The target is 3-hydroxyanthranilate 3,4-dioxygenase from Penicillium.

Target sequence: METPSTSSIPGPIALSSWLAANADSLEPPVNNKCLYSGKDFILMAVGGPNTRNDYHINETEEWFYQIKGDMLLKIVENDTFRDVIIREGETFVVPGNTPHSPRRYGDTIGLVMECTRPPQMIDRIRWYCENQEAHRGIPTIIREESFYCEDIEVQLKQVVNEWIENEDRRRCTACGHIAPPY

Starting minibinder sequence: SDDEIRDIYDRARDILDQMRKADNSDHSGDSADIEQQLVQQLNKLKVELYLNVPDGSDGDDFHASRQLFYPFLI

Here is the predicted structure of the unmutated complex.
């Protein structure tokens, strides 16, 4: 005699209720909470304010959607800085290997979906010189680090700490400008 | 440490309270400058939180570890 089946598929999430219940996680210092993390993709709710000077380079696509309020996504496309405003109700896809830097404002809520990446896929963090006049607006890299995705949680801490604490790590070798730590 | 993490959350709450008060004071010029300064302080706290979270890479001890580094990426 066999006994039965069980189903473990979670039921639907009422998104507005979930956002209200998790509002604290969508504020600083954390700014995000995962709705789904599975075999194929990760879906996160993300709030603000959160602005940073680093760029992320993901080998796979990232999808953005603004539920409430606007965000600014800075990207580098064809070796040119581009500002992409994603307005409330809009979606946007960042193709793989496109440097991007989110700027999120207070009282905003978005969703981000990205692939669940294999452990050996490469992820990168990059900083550009902010003295654009010295470079005629051409993106000029101060520092870039590459990580296997399996290692990024550990190795990124060291890289971020060195960037913040060591002024020489933030110095543009082309023009001498020193980037802010944040 | 747990005390350092708690302090970071307390400071973030204070900054958010200051931002709310600045918005209620009405006038955009000084309020915008104050808000920018407060956002920079929040960015600093986010980095401090990330640097103070233990390296808990094993299994599910820390979905929060991924949650904490994602603000550098998303």
């Amino acid at each position: 005699m066999e006994t039965p089946s069980t189903s473990s598929i979670p039921g639907p999430i009422a998104l507005s209720s979930w956002l209200a219940a998790n509002a604290d996680s969508l504020e600083p210092p954390v700014n995000n909470k995962c709705l789904y993390s599975g075999k194929d993709f990760i879906l996160m709710a993300v709030g603000g304010p959160n602005t940073r000077n680093d760029y992320h380079i993901n080998e796979t696509e990232e999808w953005f959607y603004q539920i409430k309020g606007d965000m600014l996504l800075k990207i580098v496309e064809n070796d040119t800085f581009r500002d992409v405003i994603i307005r409330e109700g809009e979606t946007f896809v960042v193709p793989g290997n496109t440097p991007h830097s989110p700027r999120r404002y207070g009282d905003t809520i978005g969703l981000v979906m990205e692939c669940t990446r294999p452990p050996q896929m490469i992820d990168r963090i990059r900083w550009y010189c902010e003295n654009q006049e010295a470079h005629r607006g051409i993106p000029t890299i101060i520092r870039e680090e590459s990580f296997y995705c399996e290692d990024i949680e550990v190795q990124l801490k060291q890289v971020v700490n060195e960037w913040i604490e060591n002024e020489d790590r933030r110095r543009c070798t082309a023009c001498g400008h020193i980037a802010p730590p944040y | 440490s747990d005390d350092e993490i708690r302090d970071i959350y307390d400071r973030a709450r204070d900054i958010l309270d200051q931002m709310r008060k600045a918005d209620n004071s009405d006038h955009s010029g000084d309020s915008a400058d104050i808000e920018q300064q407060l956002v920079q302080q929040l960015n600093k706290l986010k980095v401090e939180l990330y640097l103070n979270v233990p390296d808990g890479s094993d299994g599910d001890d820390f979905h929060a570890s991924r949650q904490l580094f994602y603000p550098f990426l998303i």

Every structure and outcome here is computed, and none has been measured at the bench.

## Mutant 1: positions 51, 66 and 72

The binder receives L51→S, R66→N and F72→T. L51 rests against target K157 and N161, and R66 forms a salt bridge with target E153. F72 touches target V160, and its backbone hydrogen-bonds to target R52.

These substitutions are expected to lower affinity sharply, so the starting design remains the running best. The mutant has no reliable modelled pose from which to read new contacts. Losing two hydrophobic side chains and a charge pair together is probably too much, though the blame cannot be divided.

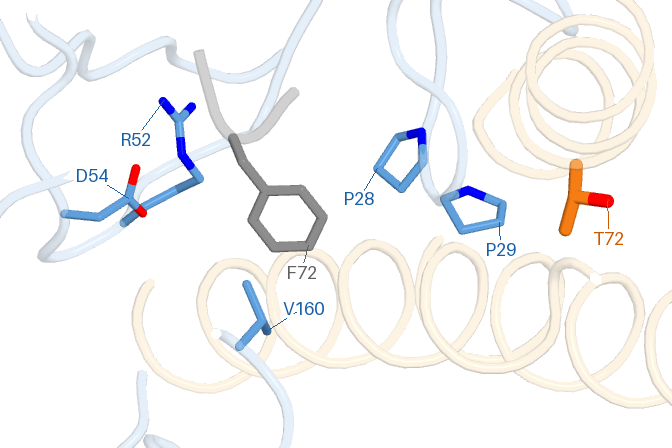
F72→T, laid onto the earlier design's pose near target R52 and V160, with the old side chain gray, the new one orange and target residues blue. In every panel, a dashed line is a polar contact in that particular model; the text counts only contacts that most of the models share.

## Mutant 2: positions 13, 71 and 74

Next come R13→K, P71→A and I74→N. Binder R13 has no lasting contact, while P71 makes a backbone hydrogen bond to target R52. I74, the last residue, lies against target M44 and V46 and bonds through its backbone to target R104.

Predicted affinity goes up, and all three substitutions enter the running best. K13 also lacks a lasting contact, but A71 settles against target V30 and N32. N74 keeps the V46 and R104 contacts and adds a hydrogen bond to target E114. A polar partner for that carboxylate may help, as may removing a proline from the third helix.

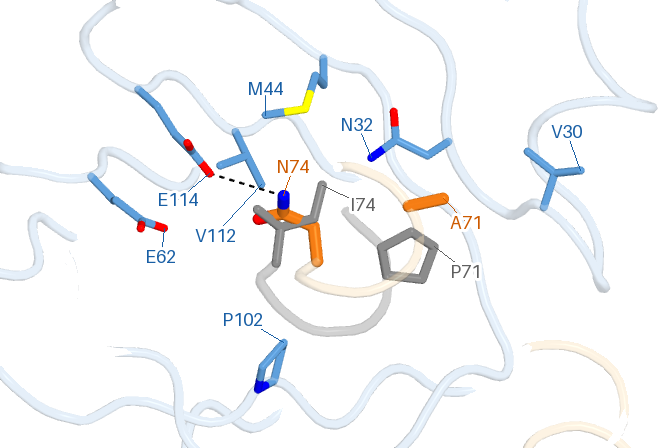
I74→N and P71→A, with target V30, N32, M44 and E114.

## Mutant 3: positions 9, 12 and 66

This mutant combines Y9→W, A12→R and R66→S. In the binder's first helix, Y9 covers target P29 and V30, and A12 touches P29. R66 pairs with target E153.

Modelled binding deteriorates, and the running best stands. W9 keeps the tyrosine's contacts, and R12 adds a salt bridge to target E27, but S66 offers E153 only a hydrogen bond. Binder I8 and L16 lose contacts too. The larger side chains may crowd the first helix, or the lost charge pair may outweigh the new one.

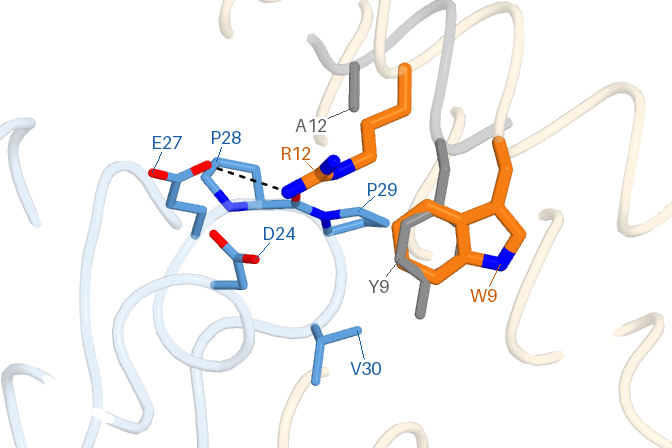
A12→R and Y9→W, with target E27, P28, P29 and V30.

## Mutant 4: positions 65 and 69

S65→N and F69→W both fall in the binder's third helix. S65 grazes target E153 and K157, while F69 sits against target I152, E153 and L156.

Built from the running best, the variant is predicted to bind neither more strongly nor more weakly, and is not kept. N65 stays peripheral. W69 extends to target K157, but binder Y50 loses touch with target L156, so the larger ring may merely redistribute the packing.

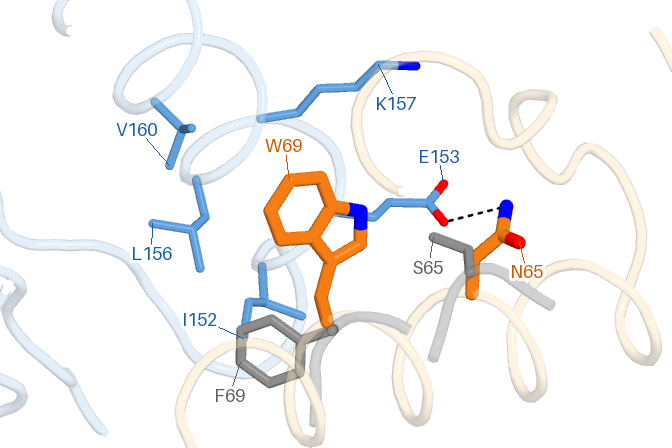
F69→W and S65→N, with target I152, E153, L156 and K157.

## Mutant 5: positions 9, 72 and 74

Here the substitutions are Y9→I, F72→N and N74→L. Binder Y9 touches target P29 and V30, and F72 lies among target R52, L156 and V160. N74 contacts target V46 and hydrogen-bonds to target R104 and E114.

Introducing them is predicted to lower binding, so none is retained. The pose shifts, and I9 reaches only P29. N72 bonds to target N50 but leaves L156 and V160, while L74 meets target M44 and V112 without the former hydrogen bonds. A plausible reading is that the polarity is misplaced: 72 faces hydrophobic residues, and 74 has a carboxylate to satisfy.

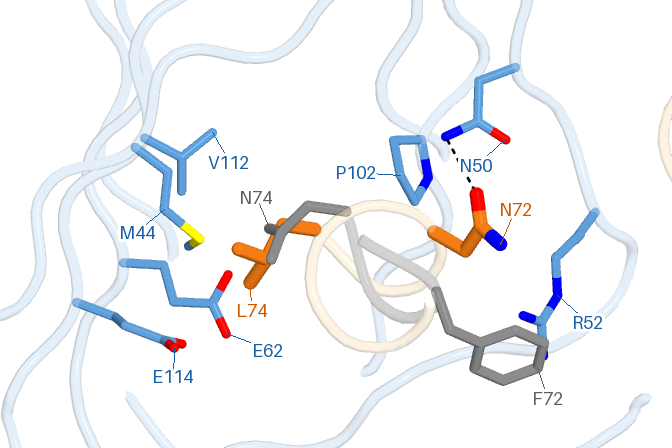
N74→L and F72→N, with target M44, N50, R52, V112 and E114.

## Mutant 6: position 46

K46→L changes the binder's second helix. The lysine hydrogen-bonds to target N50 and sits near the like charge of target R52.

The prediction is parity, leaving the running best unchanged. L46 leans on target P29, giving up both the hydrogen bond and the charge repulsion. These effects may cancel, or neither may matter much.

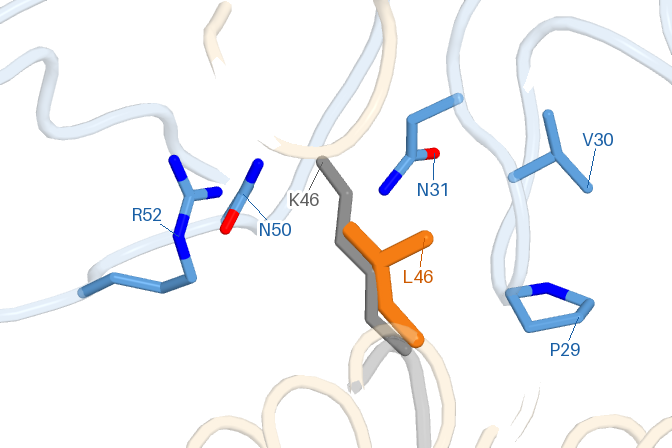
K46→L, with target P29, N50 and R52.

## Mutant 7: position 9

Y9→M, made alone, replaces the binder ring that lies over target P29 and V30.

The substitution is expected to leave affinity intact and is not carried forward. M9 touches only P29. The ring and its V30 contact therefore seem dispensable, which suggests that the loss of those features was not the main trouble in mutant 5.

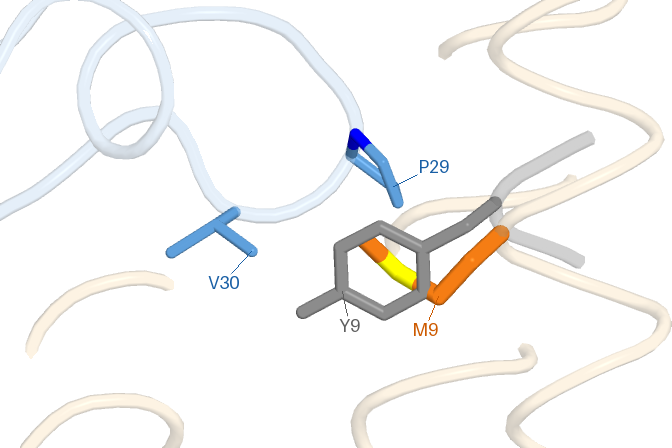
Y9→M, with target P29 and V30.

## Mutant 8: positions 16 and 50

This mutant pairs L16→Y with Y50→F. Binder L16 touches target E27, P28 and P49. Y50 lies against target L156 and K157 and hydrogen-bonds to the backbone of target E153.

Computed affinity rises, and both substitutions join the running best. Y16 keeps the leucine's partners and adds hydrogen bonds to target D107, while binder K13 now forms a salt bridge with E27. F50 retains its packing without the bond to E153. The longer reach of Y16 may explain the gain, but neither change is tested alone.

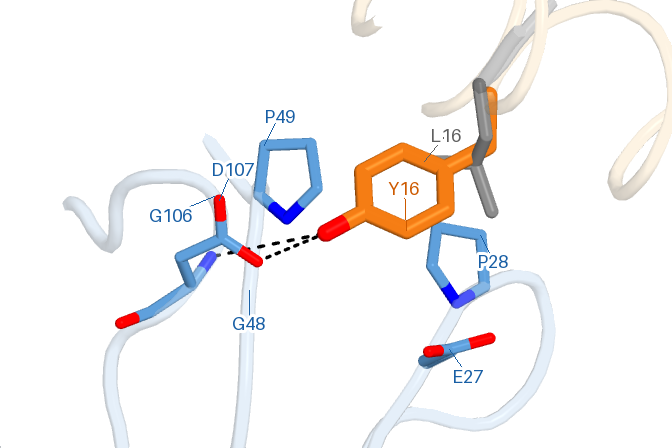
L16→Y, with target E27, P28, P49 and D107.

## Mutant 9: positions 19, 44 and 72

The binder now takes M19→Y, K44→M and F72→M. M19 touches target P49, and K44 touches target Y182. F72 contacts target R52, L156 and V160.

Predicted binding improves, making this mutant the running best. Y19 keeps P49 and reaches target G106, hydrogen-bonding to its backbone. Binder M44 stays against Y182. M72 holds R52 but loses L156 and V160 in this model, so its contacts show no obvious benefit. The wider coverage by Y19 may contribute. Unlike threonine or asparagine, methionine also keeps position 72 long and hydrophobic.

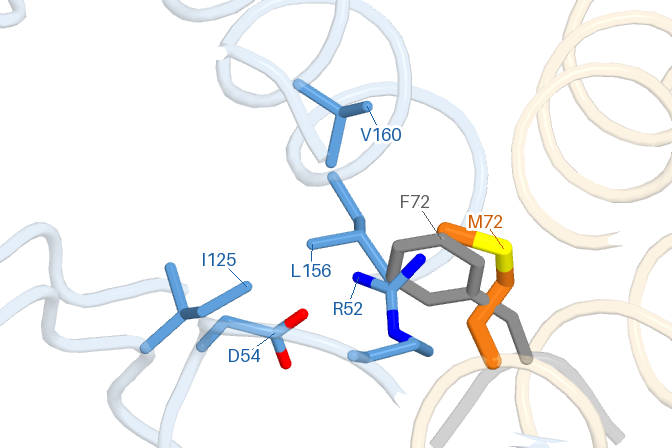
F72→M, with target R52, L156 and V160.

## Mutant 10: positions 43, 50 and 71

N43→V, F50→D and A71→G are made together. Binder N43 hydrogen-bonds to the backbone of target T51. F50 rests on target L156 and K157, and A71 on target V30 and N32.

This variant is predicted to be a much weaker binder than the running best, and is dropped. V43 touches target R52 and Y182 but loses the T51 bond. D50 keeps K157 and leaves L156, while G71 scarcely reaches N32. Putting a carboxylate beside a hydrophobic patch is probably costly, and glycine may also loosen the third helix.

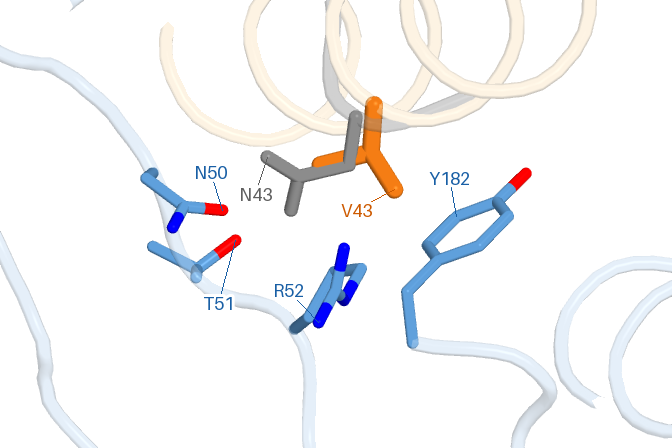
N43→V, with target T51, R52 and Y182.

## Mutant 11: position 71

A71→R is the only substitution. The binder's alanine fits against target V30 and N32.

Introducing arginine is expected to lower binding, so alanine stays. R71 hydrogen-bonds to N32 but no longer touches V30, and binder K46, F50 and R66 each lose an interaction. The long, charged side chain probably disturbs the surrounding fit by more than its new bonds repay.

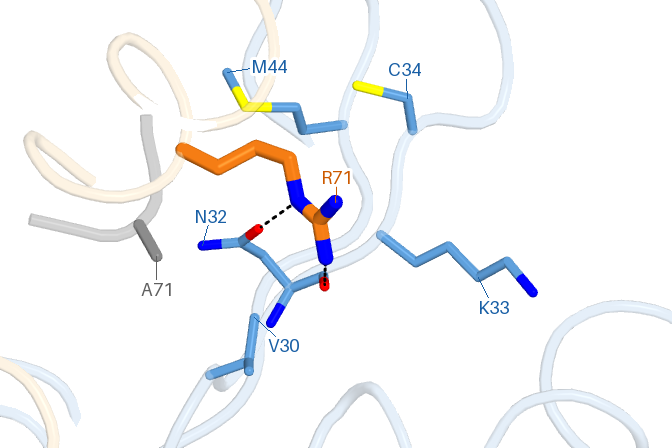
A71→R, with target V30 and N32.

## Mutant 12: positions 9, 51 and 66

This mutant carries Y9→K, L51→E and R66→K. Binder Y9 touches target P29, L51 lies against target K157 and N161, and R66 forms its salt bridge with target E153.

The result is a predicted loss of affinity, and the running best is unchanged. K9 only brushes P29, and neighboring K13 loses its salt bridge to target E27. E51 bonds to N161 but gives up the leucine's packing. Since K66 preserves the E153 salt bridge, the lost hydrophobic contacts at 9 and 51 are the likelier causes.

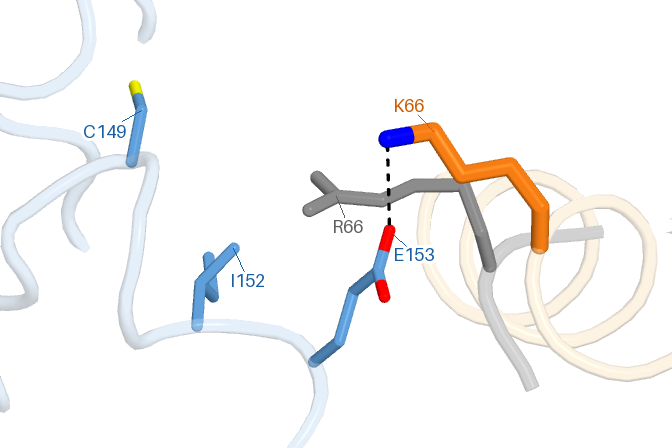
R66→K, with target I152 and E153.

## Mutant 13: position 46

K46→N shortens a binder side chain that now touches target P29 and hydrogen-bonds to target N31 and N50.

Affinity is expected to hold steady, and the substitution is not adopted. N46 finds other hydrogen-bond partners in target R52 and the P29 backbone. Together with the leucine in mutant 6, this suggests that position 46 accepts quite different chemistries.

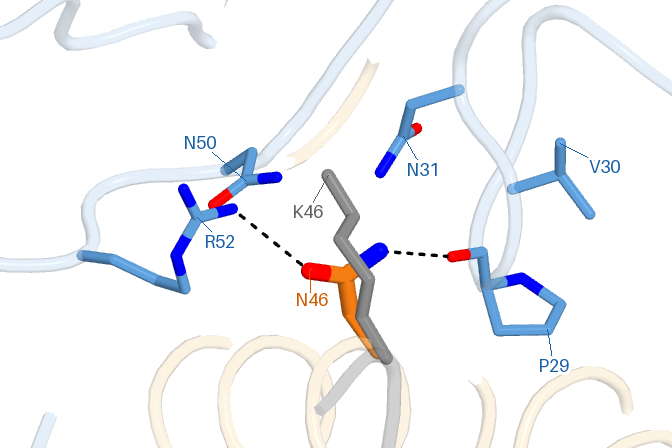
K46→N, with target P29, N31, N50 and R52.

## Mutant 14: positions 19 and 62

The substitutions are Y19→F and F62→L. Binder Y19 covers target P49 and G106 and bonds to the G106 backbone. F62, in a binder loop, touches target C34 and S37.

Computed affinity is flat, so the running best stands. F19 keeps the packing without the hydrogen bond, and L62 has no lasting contact. Neither the hydroxyl at 19 nor the ring at 62 appears essential. Any benefit of Y19 probably comes from its ring.

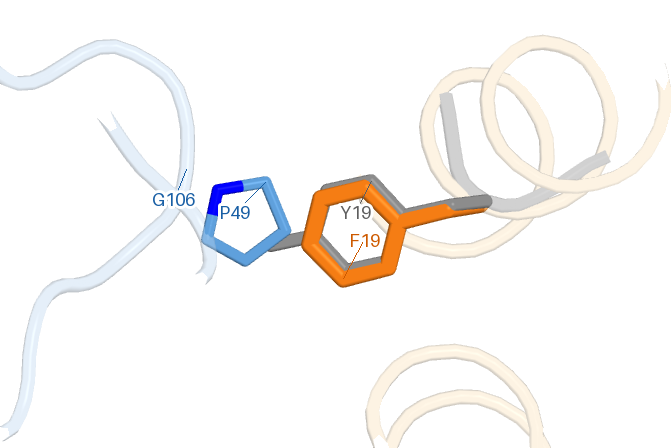
Y19→F, with target P49 and G106.

## Mutant 15: position 74

N74→H changes only the binder's last residue. The asparagine touches target V46 and V112 and hydrogen-bonds to target E114 and, through its backbone, to target R104.

Modelled binding improves, and H74 enters the running best. Histidine keeps all those contacts and adds target M44. Its ring can lie against hydrophobic side chains while donating a hydrogen bond to E114. It thus seems to combine the packing of isoleucine or leucine with the polarity of asparagine.

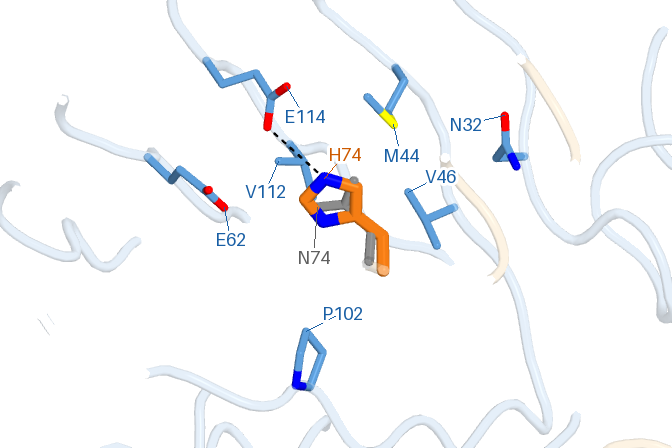
N74→H, with target M44, V46, V112 and E114.

## Mutant 16: positions 40 and 55

This mutant combines Q40→T with D55→V. Binder Q40 skims target Y182. D55, in the loop after the second helix, touches target V154 and forms a salt bridge with target K157.

The variant is predicted to be neither stronger nor weaker than the running best, and is set aside. T40 makes no lasting contact, while V55 lies against target E153, V154 and K157. Its broader packing may make up for the lost salt bridge.

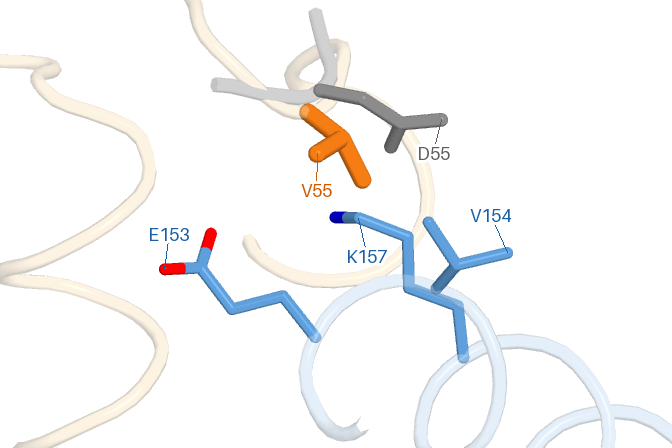
D55→V, with target E153, V154 and K157.

## Mutant 17: positions 67 and 74

Here Q67→N accompanies H74→N. Binder Q67 touches target V30 and hydrogen-bonds with target N32. H74 sits against target M44, V46 and V112 and bonds to target R104 and E114.

Introducing the pair is predicted to lower binding, and neither is kept. The shorter N67 hardly reaches V30 or N32. N74 retains the packing and the R104 bond but hydrogen-bonds to N32 in place of E114. Undoing the gain of mutant 15 could account for the decline, so the cost of N67 is uncertain.

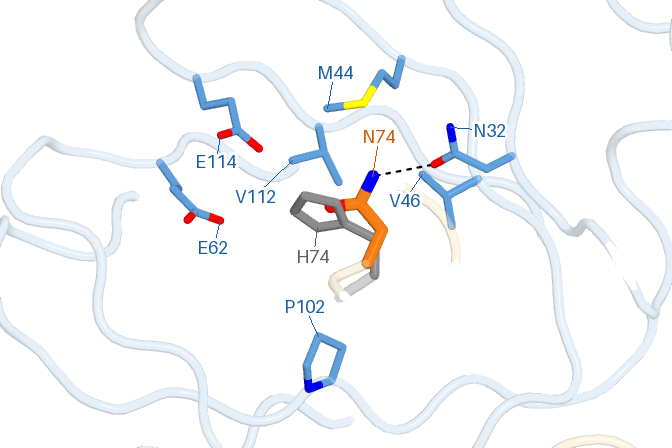
H74→N, with target N32, M44, V46, V112 and E114.

## The final design

The overall best is mutant 15, which has a confidently modelled interface and is predicted to bind far better than the starting design. It carries R13→K, L16→Y, M19→Y, K44→M, Y50→F, P71→A, F72→M and I74→H.

Final sequence: SDDEIRDIYDRAKDIYDQYRKADNSDHSGDSADIEQQLVQQLNMLKVELFLNVPDGSDGDDFHASRQLFYAMLH

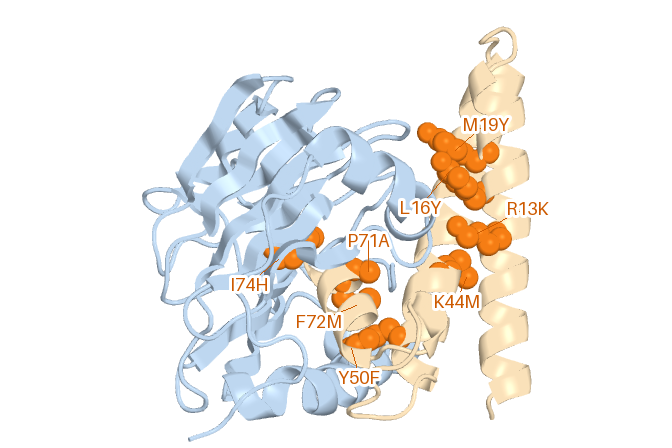
The final complex, with the target pale blue, the binder pale orange and side chains that differ from the start as orange spheres.

## What this target wants from a binder

The clearest preferences come from single substitutions near the binder's C-terminus. At 74, the predictions favor histidine, which packs among target M44, V46 and V112 while bonding to E114. At 71, they favor alanine over arginine, and glycine appears only in a mutant that fares far worse.

The remaining preferences rest largely on combined changes. The predictions favor hydrophobic binder residues at 50, 51, 69 and 72, facing the target helix from I152 to N161. They also favor keeping binder R66 paired with target E153 and Q67 within reach of target N32. Along the first helix, aromatic rings at 16 and 19 suit the target loops around P28, P49 and G106, although their hydrogen bonds do not persist in the final model. Position 9 appears to need only a side chain that covers target P29, and positions 40, 46, 55, 62 and 65 tolerate the changes tried.

The predictions argue against short polar or acidic residues at 50, 51 and 72, a purely hydrophobic residue at 74, and charged bulk at 71. New hydrogen bonds and salt bridges often accompany weaker predicted binding here, so they are worth adding only when the surrounding packing survives.